# Shaping a minibinder for a Bacillota N-acetyltransferase

The target is an N-acetyltransferase from Bacillota.

Target sequence: MTVAKDFNLTKESVPTNPAFIELDAIIKMREKGIEMYGIYLADKCVGFVAIEKANEEVYRLEKLAVLPGYRHHGYGKELIDFVFNRVSDLGGKVVSIAIINDSVILKQWYIENGFIESGRKVFEHLPFEVCFMEKKI

Starting minibinder, 77 residues: MEPKISDKELIKLVYDAARKVLGSRDVKLIFLPNVKFEGGEWIIEFVAKAKSGRKAESRLYIDDETKEVRIEVLKKD

A model of the two together, with the target as the first chain:
Amino acid sequence: MTVAKDFNLTKESVPTNPAFIELDAIIKMREKGIEMYGIYLADKCVGFVAIEKANEEVYRLEKLAVLPGYRHHGYGKELIDFVFNRVSDLGGKVVSIAIINDSVILKQWYIENGFIESGRKVFEHLPFEVCFMEKKI
Amino acid sequence: MEPKISDKELIKLVYDAARKVLGSRDVKLIFLPNVKFEGGEWIIEFVAKAKSGRKAESRLYIDDETKEVRIEVLKKD
């Protein structure tokens, strides 16, 4: 089943524990046009983010995760701010995301970081409505 | 050729380099934007930030066999 993979796997269905992010995976993903970045405290990766170019103006934020024990310490904001700067450096104009519409806390967090809802869609093989959001750089 | 240095040890080497470049024991290794392994050598770029707010962007050249590290500072506040 590849349809869910294309739209929602990057948010929830590809579990990636930041503590085990392999550098080889970063190299392989970059060869596919996906840039992965980590934030580290000493030798421990406590969060990561991935971005992928969708077109000349739009970059998708694919995987933003922070270890449960390290949440609410500002690491998510550091990662998202890094993405905004990186996309700008790459010449992008928009960062886009797709989240589960009913994830109220997550949606509010993205709103607080300057994202605006841009659409919603129900996909045939998903048990939830997807909310698309964008941040103009 | 497969790398011999583990990912965990590589991150420690990057973190040690960041401390040296910033002259601070309390640094946050922010990001590894580029990682390459070519000819038995790791080439790793990072951005690091000290608690003081000082930051640096550097490129490391790490010999996979000897673990010797050469640091090229790209940008420093």

Every structure and every effect on binding described here comes from computational prediction, and none has been measured.

## The first strand and first helix

What does F31H+P33W do to the binder's first strand? In the starting design, our initial reference, F31 rests against target Y37, L79 and F82, and P33 meets target Y37.

Result: The variant ranks lower and cannot be placed reliably on the target. Histidine may be too polar for this patch, or tryptophan too bulky, but their effects cannot be separated.

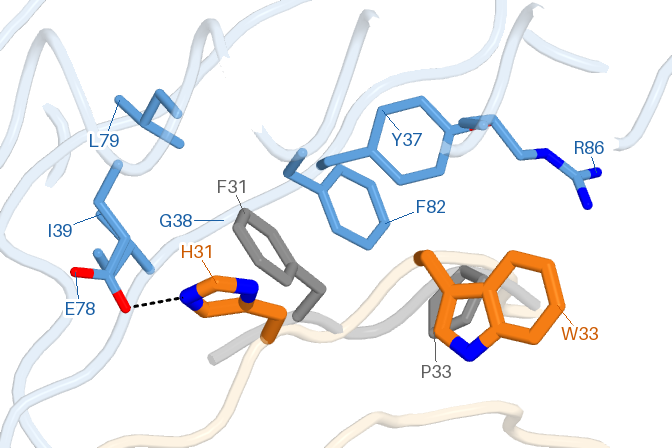
F31H+P33W near target Y37, L79 and F82, with old side chains in gray, new ones in orange and target residues in blue. The close-ups each come from a single predicted structure, whose polar contacts are dashed; a bond that most other predictions lack is treated as absent in the text.

How does L29K fare on the same strand? The binder's leucine only grazes target I39 and Y40.

Result: It scores below the reference, with no dependable binding mode. Even a lightly engaged position may need to stay nonpolar, since partly burying a charge is costly.

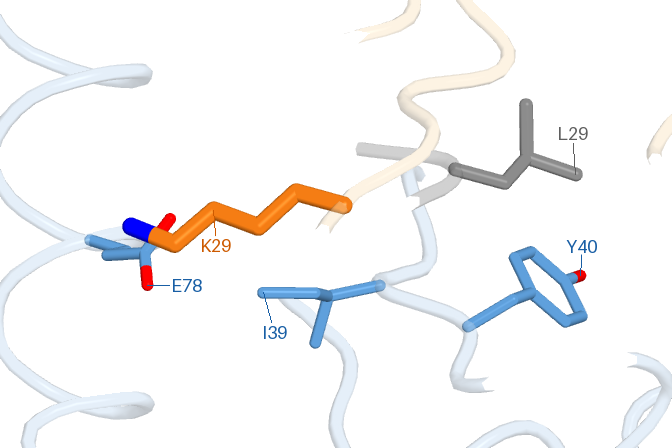
L29K laid onto the reference pose, beside target I39, Y40 and E78.

What about Y15N+L29K? This pairs the same lysine with a change in the binder's first helix, where Y15 leans on target A42.

Result: The pair is predicted to be damaging, and its placement is uncertain. L29K ranks lower by itself, so this says little about the asparagine.

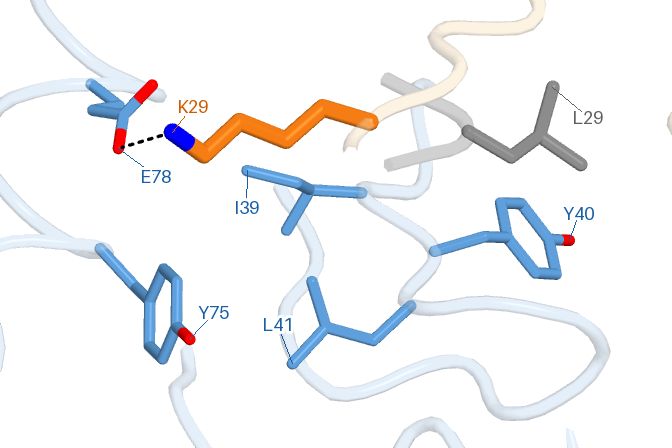
L29K, from Y15N+L29K, near target I39, Y40, Y75 and E78.

What happens when I11V shortens a helix side chain by one carbon? Binder I11 sits among target L23, Y40 and D43.

Result: The variant ranks lower, and no clear docking emerges. Valine keeps the branched, nonpolar character but may not reach far enough to fill the space.

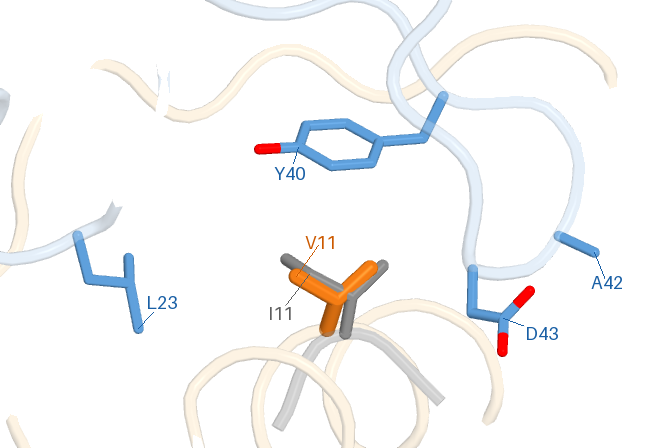
I11V among target L23, Y40, A42 and D43.

How does the strand respond to K28N+K36R? Binder K28 forms a salt bridge with target E78, while K36 has no consistent partner.

Result: This pair scores below the reference and has no trustworthy pose. Asparagine cannot form a salt bridge, which might matter, though the arginine could also contribute.

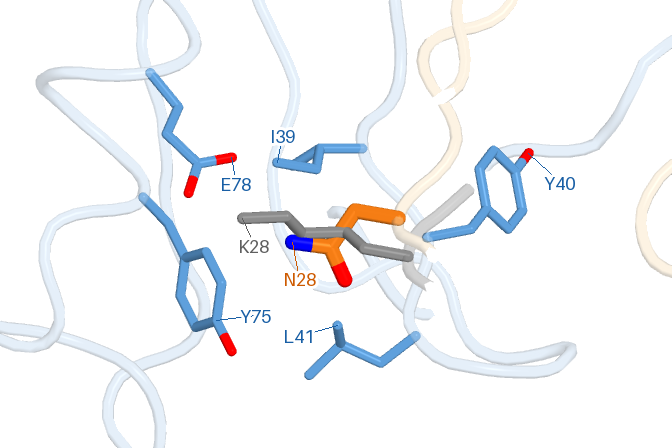
K28N near target I39, Y75 and E78.

What follows from L29M+P33V? Binder L29 lightly brushes target I39 and Y40, and P33 lies against target Y37.

Result: The variant ranks far higher and becomes the reference, carrying both mutations forward. M29 reaches target I39, Y75 and E78, while V33 contacts target Y37 and F82. Binder L32 gains a backbone hydrogen bond with target G38, and binder F31 and N34 settle against target E78 and R30, respectively. The salt bridge from binder K28 is lost.

Proline has a constrained backbone and no amide hydrogen, whereas valine suits a β-strand, so the swap plausibly helps the binder pair with the target's strand. This variant alone cannot divide the credit between its mutations.

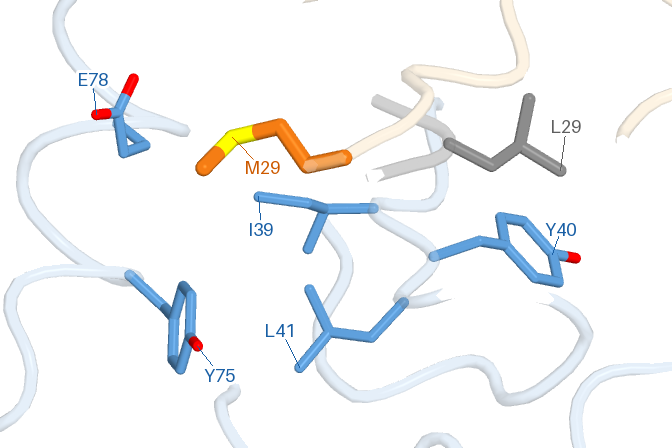
L29M beside target I39, Y75 and E78.

## Along the paired strands

What is the effect of I30F+L32N? Binder I30 and L32 make backbone hydrogen bonds with target Y40 and G38, respectively, and L32 also rests on that tyrosine.

Result: The design scores far below the reference, and the binder shifts. F30 meets target I39, E78 and F82, N32 meets target Y37, and F31 moves from target I39 to Y40. Binder V33 now pairs with the backbone of target M36 and K28 regains its salt bridge, but binder D7 and L10 lose contacts with target L23. The strand appears to slip out of register at the helix's expense.

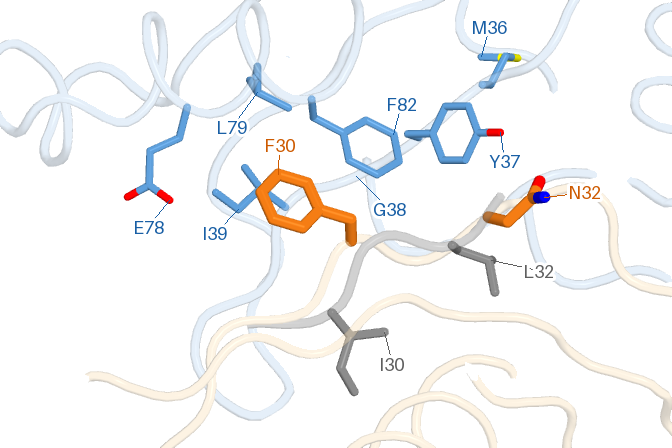
I30F+L32N with target Y37, I39, E78 and F82.

Where does Y15K+F31L land? It replaces two binder aromatics: Y15, against target A42, and F31, against target I39, E78, L79 and F82.

Result: It ranks lower. K15 still touches target A42, while L31 contacts target Y37, G38, I39 and F82. Leucine may fill this patch less well than a broad ring, although the new lysine could share the blame.

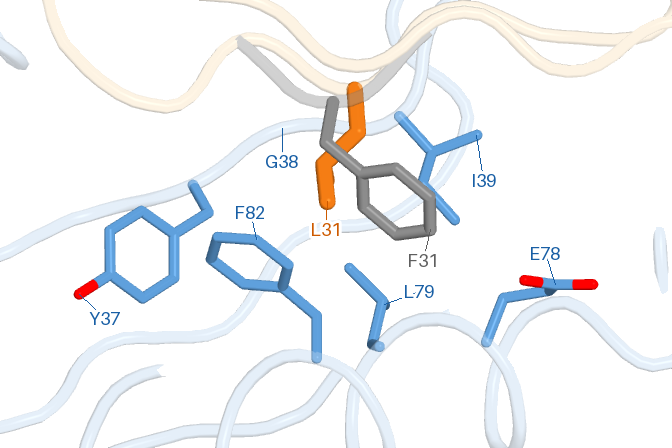
F31L among target Y37, G38, I39 and F82.

What if D7W+V33F adds two aromatics instead? Binder D7 touches target L23 and hydrogen-bonds to its backbone, and V33 lies against target Y37 and F82.

Result: The change is predicted to be severely damaging, leaving the complex poorly defined. Tryptophan may sacrifice the aspartate's hydrogen bond, and phenylalanine may crowd a spot that accommodates valine.

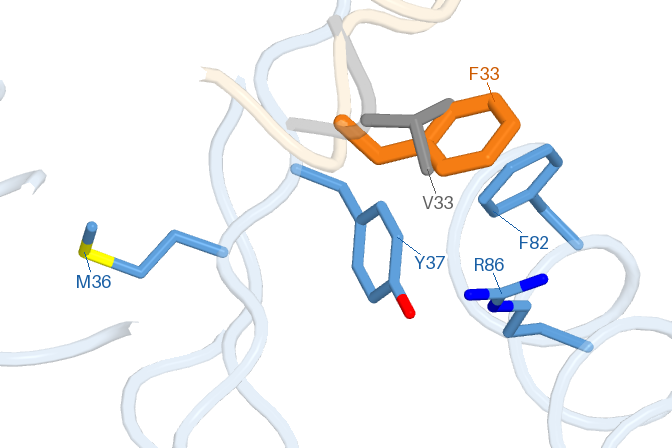
V33F near target M36, Y37, F82 and R86.

How does M29L, a return to the original leucine, compare? Binder M29 contacts target I39, Y75 and E78.

Result: The mutation is predicted to be advantageous, and this variant becomes the reference. Leucine touches the same residues, so the contacts do not explain the gain, though a less flexible side chain may cost less to hold in place. Only P33V now separates the reference from the start, which credits valine with the large overall improvement.

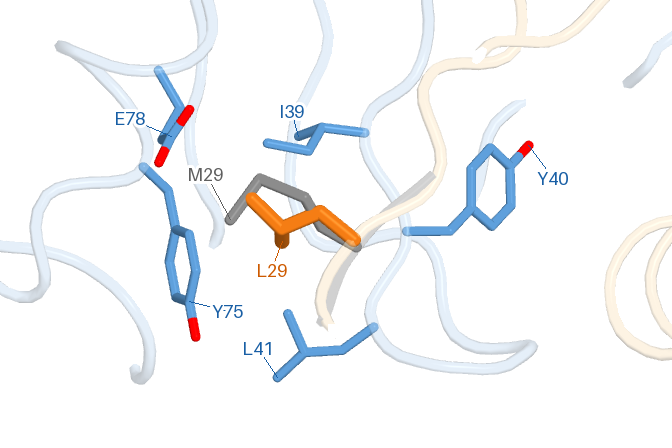
M29L beside target I39, Y75 and E78.

## The helix face and the strand's center

What comes of D7Y+L32K? Binder D7 hydrogen-bonds to the backbone of target L23, while L32 pairs with target G38 and leans on target Y40.

Result: The variant ranks far lower, without a convincing arrangement on the target. Either the loss of aspartate's short hydrogen-bonding side chain or a charge in place of nonpolar leucine could be responsible.

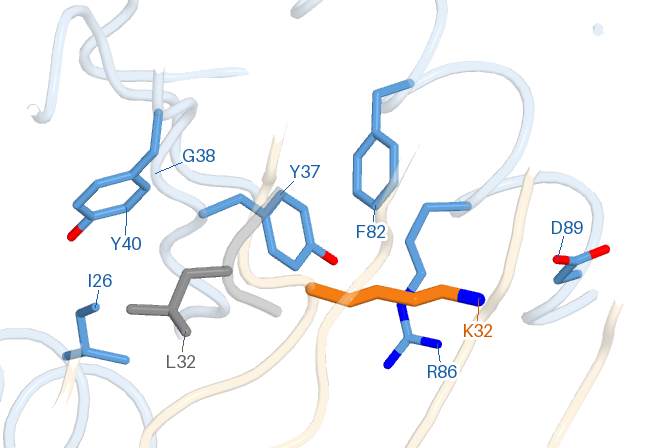
L32K laid onto the reference pose, near target Y37, G38 and Y40.

How does I11L+K55A perform? Binder I11 nestles against target L23, Y40 and D43, and K55, on the third strand, just skims target N85.

Result: It scores below the reference. L11 keeps the same partners, A55 has no lasting contact, and binder V35 loses touch with target L23. Leucine's different branching may disturb the local fit, but the alanine's role is unresolved.

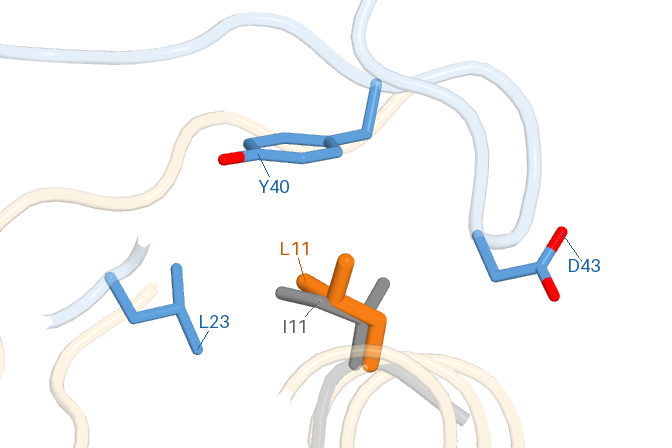
I11L among target L23, Y40 and D43.

What does F31A do by itself? In the reference, this binder ring lies against target I39, E78 and F82.

Result: Alanine is predicted to be highly damaging, and the binder's position becomes uncertain. A methyl group cannot cover the surface that a phenyl ring does, which suggests that F31 is an anchor.

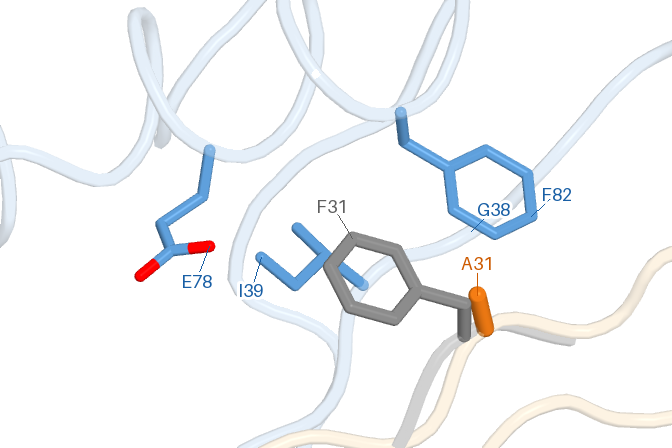
F31A laid onto the reference pose, beside target I39, E78 and F82.

And F31Y+L32N? This adds a hydroxyl to the binder ring facing target I39, E78 and F82, and replaces the leucine lying on target Y40.

Result: The pair ranks far lower, with no reliable pose to inspect. Both mutations bring polar groups into largely nonpolar contacts, where they may shed water without finding partners. Both variants containing L32N do badly, but neither isolates it.

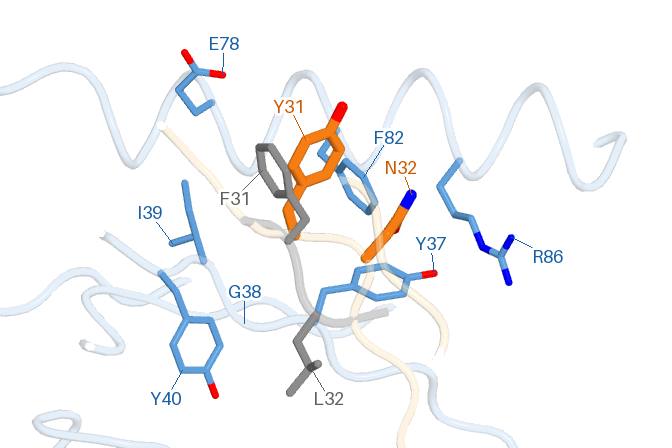
F31Y+L32N laid onto the reference pose, near target I39, Y40, E78 and F82.

## Around target Y40 and the interface rim

What changes with I30S+K49Y? Binder I30 pairs with the backbone of target Y40, and K49, on the second strand, forms a salt bridge with target E78.

Result: This variant falls far below the reference. S30 keeps the backbone hydrogen bond, while Y49 makes no persistent contact. The missing salt bridge is one plausible cause, and serine's weaker preference for strands is another.

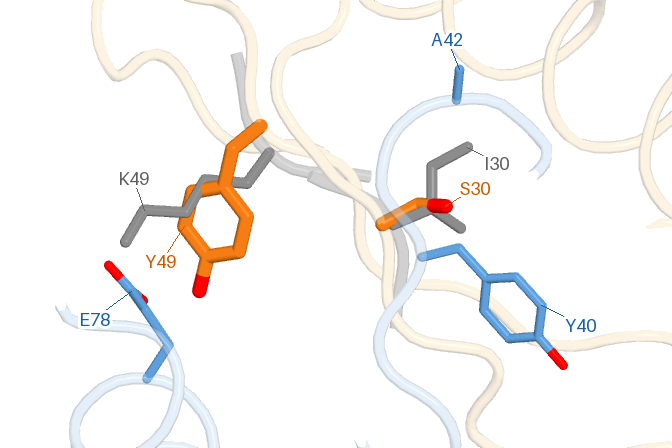
I30S+K49Y with target Y40, A42 and E78.

How does I11R play out? Binder I11 touches the acidic target residue D43, as well as target L23 and Y40.

Result: Arginine scores far below the reference. It keeps those neighbors and adds a hydrogen bond to the backbone of target D43, while binder D7 gains contact with target E22, and binder L32 with target L23. These additions do not explain the drop. The cost of confining a long, charged side chain may outweigh them.

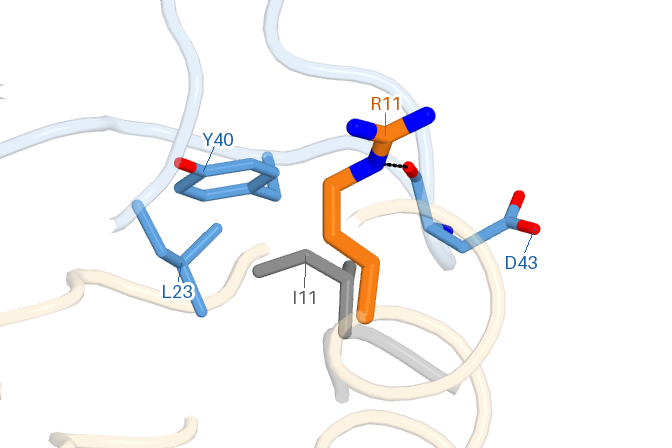
I11R among target L23, Y40 and D43.

What about I11K+F37Y? Alongside binder I11 and its contacts with target L23, Y40 and D43, this changes binder F37, which only brushes target I27.

Result: The combination is predicted to be strongly damaging. K11 hydrogen-bonds to the backbone of target I21 and still meets target L23 and Y40, but no longer D43. Binder Y37 has no stable partner, and binder D7 comes close to the similarly charged target E22. As with arginine, a charge at position 11 seems a poor fit, though F37Y may contribute.

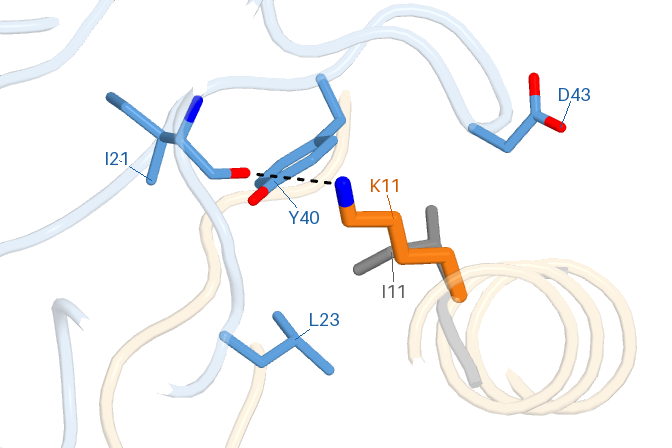
I11K near target I21, L23, Y40 and D43.

Where does I30G+K55Q rank? Binder I30 shares a backbone hydrogen bond with target Y40, and K55 makes marginal contact with target N85.

Result: It ranks far lower, and the docking is unresolved. Glycine can form backbone hydrogen bonds, but its flexibility may loosen the strand that presents them. An effect from K55Q cannot be excluded.

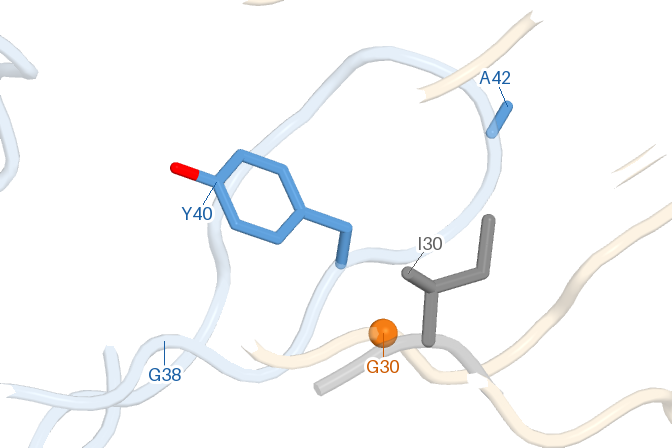
I30G beside target G38, Y40 and A42.

## The whole interface

The best design is the one produced by M29L. It differs from the start only by P33V, ranks far above it, and has a confidently predicted interface.

Final sequence: MEPKISDKELIKLVYDAARKVLGSRDVKLIFLVNVKFEGGEWIIEFVAKAKSGRKAESRLYIDDETKEVRIEVLKKD

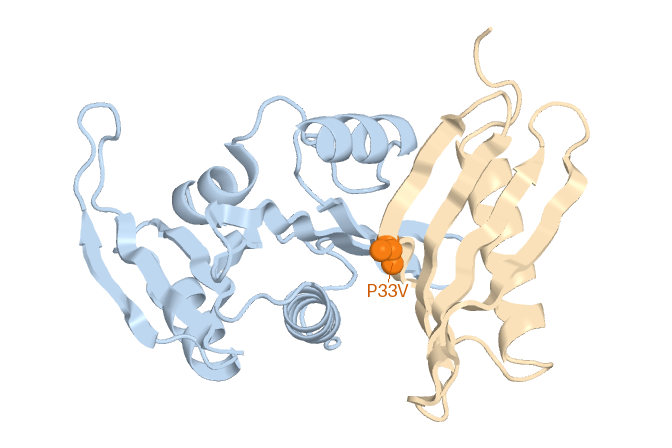
The final complex, with the target in pale blue, the binder in pale orange and the P33V side chain as orange spheres.

The predictions favor a binder that lays a regular β-strand alongside the target's, with binder I30 and L32 hydrogen-bonded to the backbones of target Y40 and G38. That strand does best with nonpolar side chains: leucine at 29 against target I39 and Y75, phenylalanine at 31 against target I39 and F82, and leucine at 32 on target Y40. The clearest lesson is compact, strand-friendly valine in place of proline at 33, facing target Y37 and F82.

On the helix, the predictions prefer isoleucine at 11, between target L23 and Y40, and binder L10 and V35 also lean on target L23. Polar contacts complete the modelled interface: binder D7 with the backbone of target L23, binder N34 with target R30, and binder K49 with target E78. None of these polar contacts is tested in isolation.

Single mutations argue against a positive charge at binder position 11 or 29, a shorter side chain at 11, and removing the ring at 31. Paired mutations suggest, less firmly, avoiding large aromatics at 7 and 33, polar groups at 31 and 32, and replacements for I30. Extra contacts do not guarantee a higher rank: the predictions favor side chains whose shape and polarity match their patch of the target.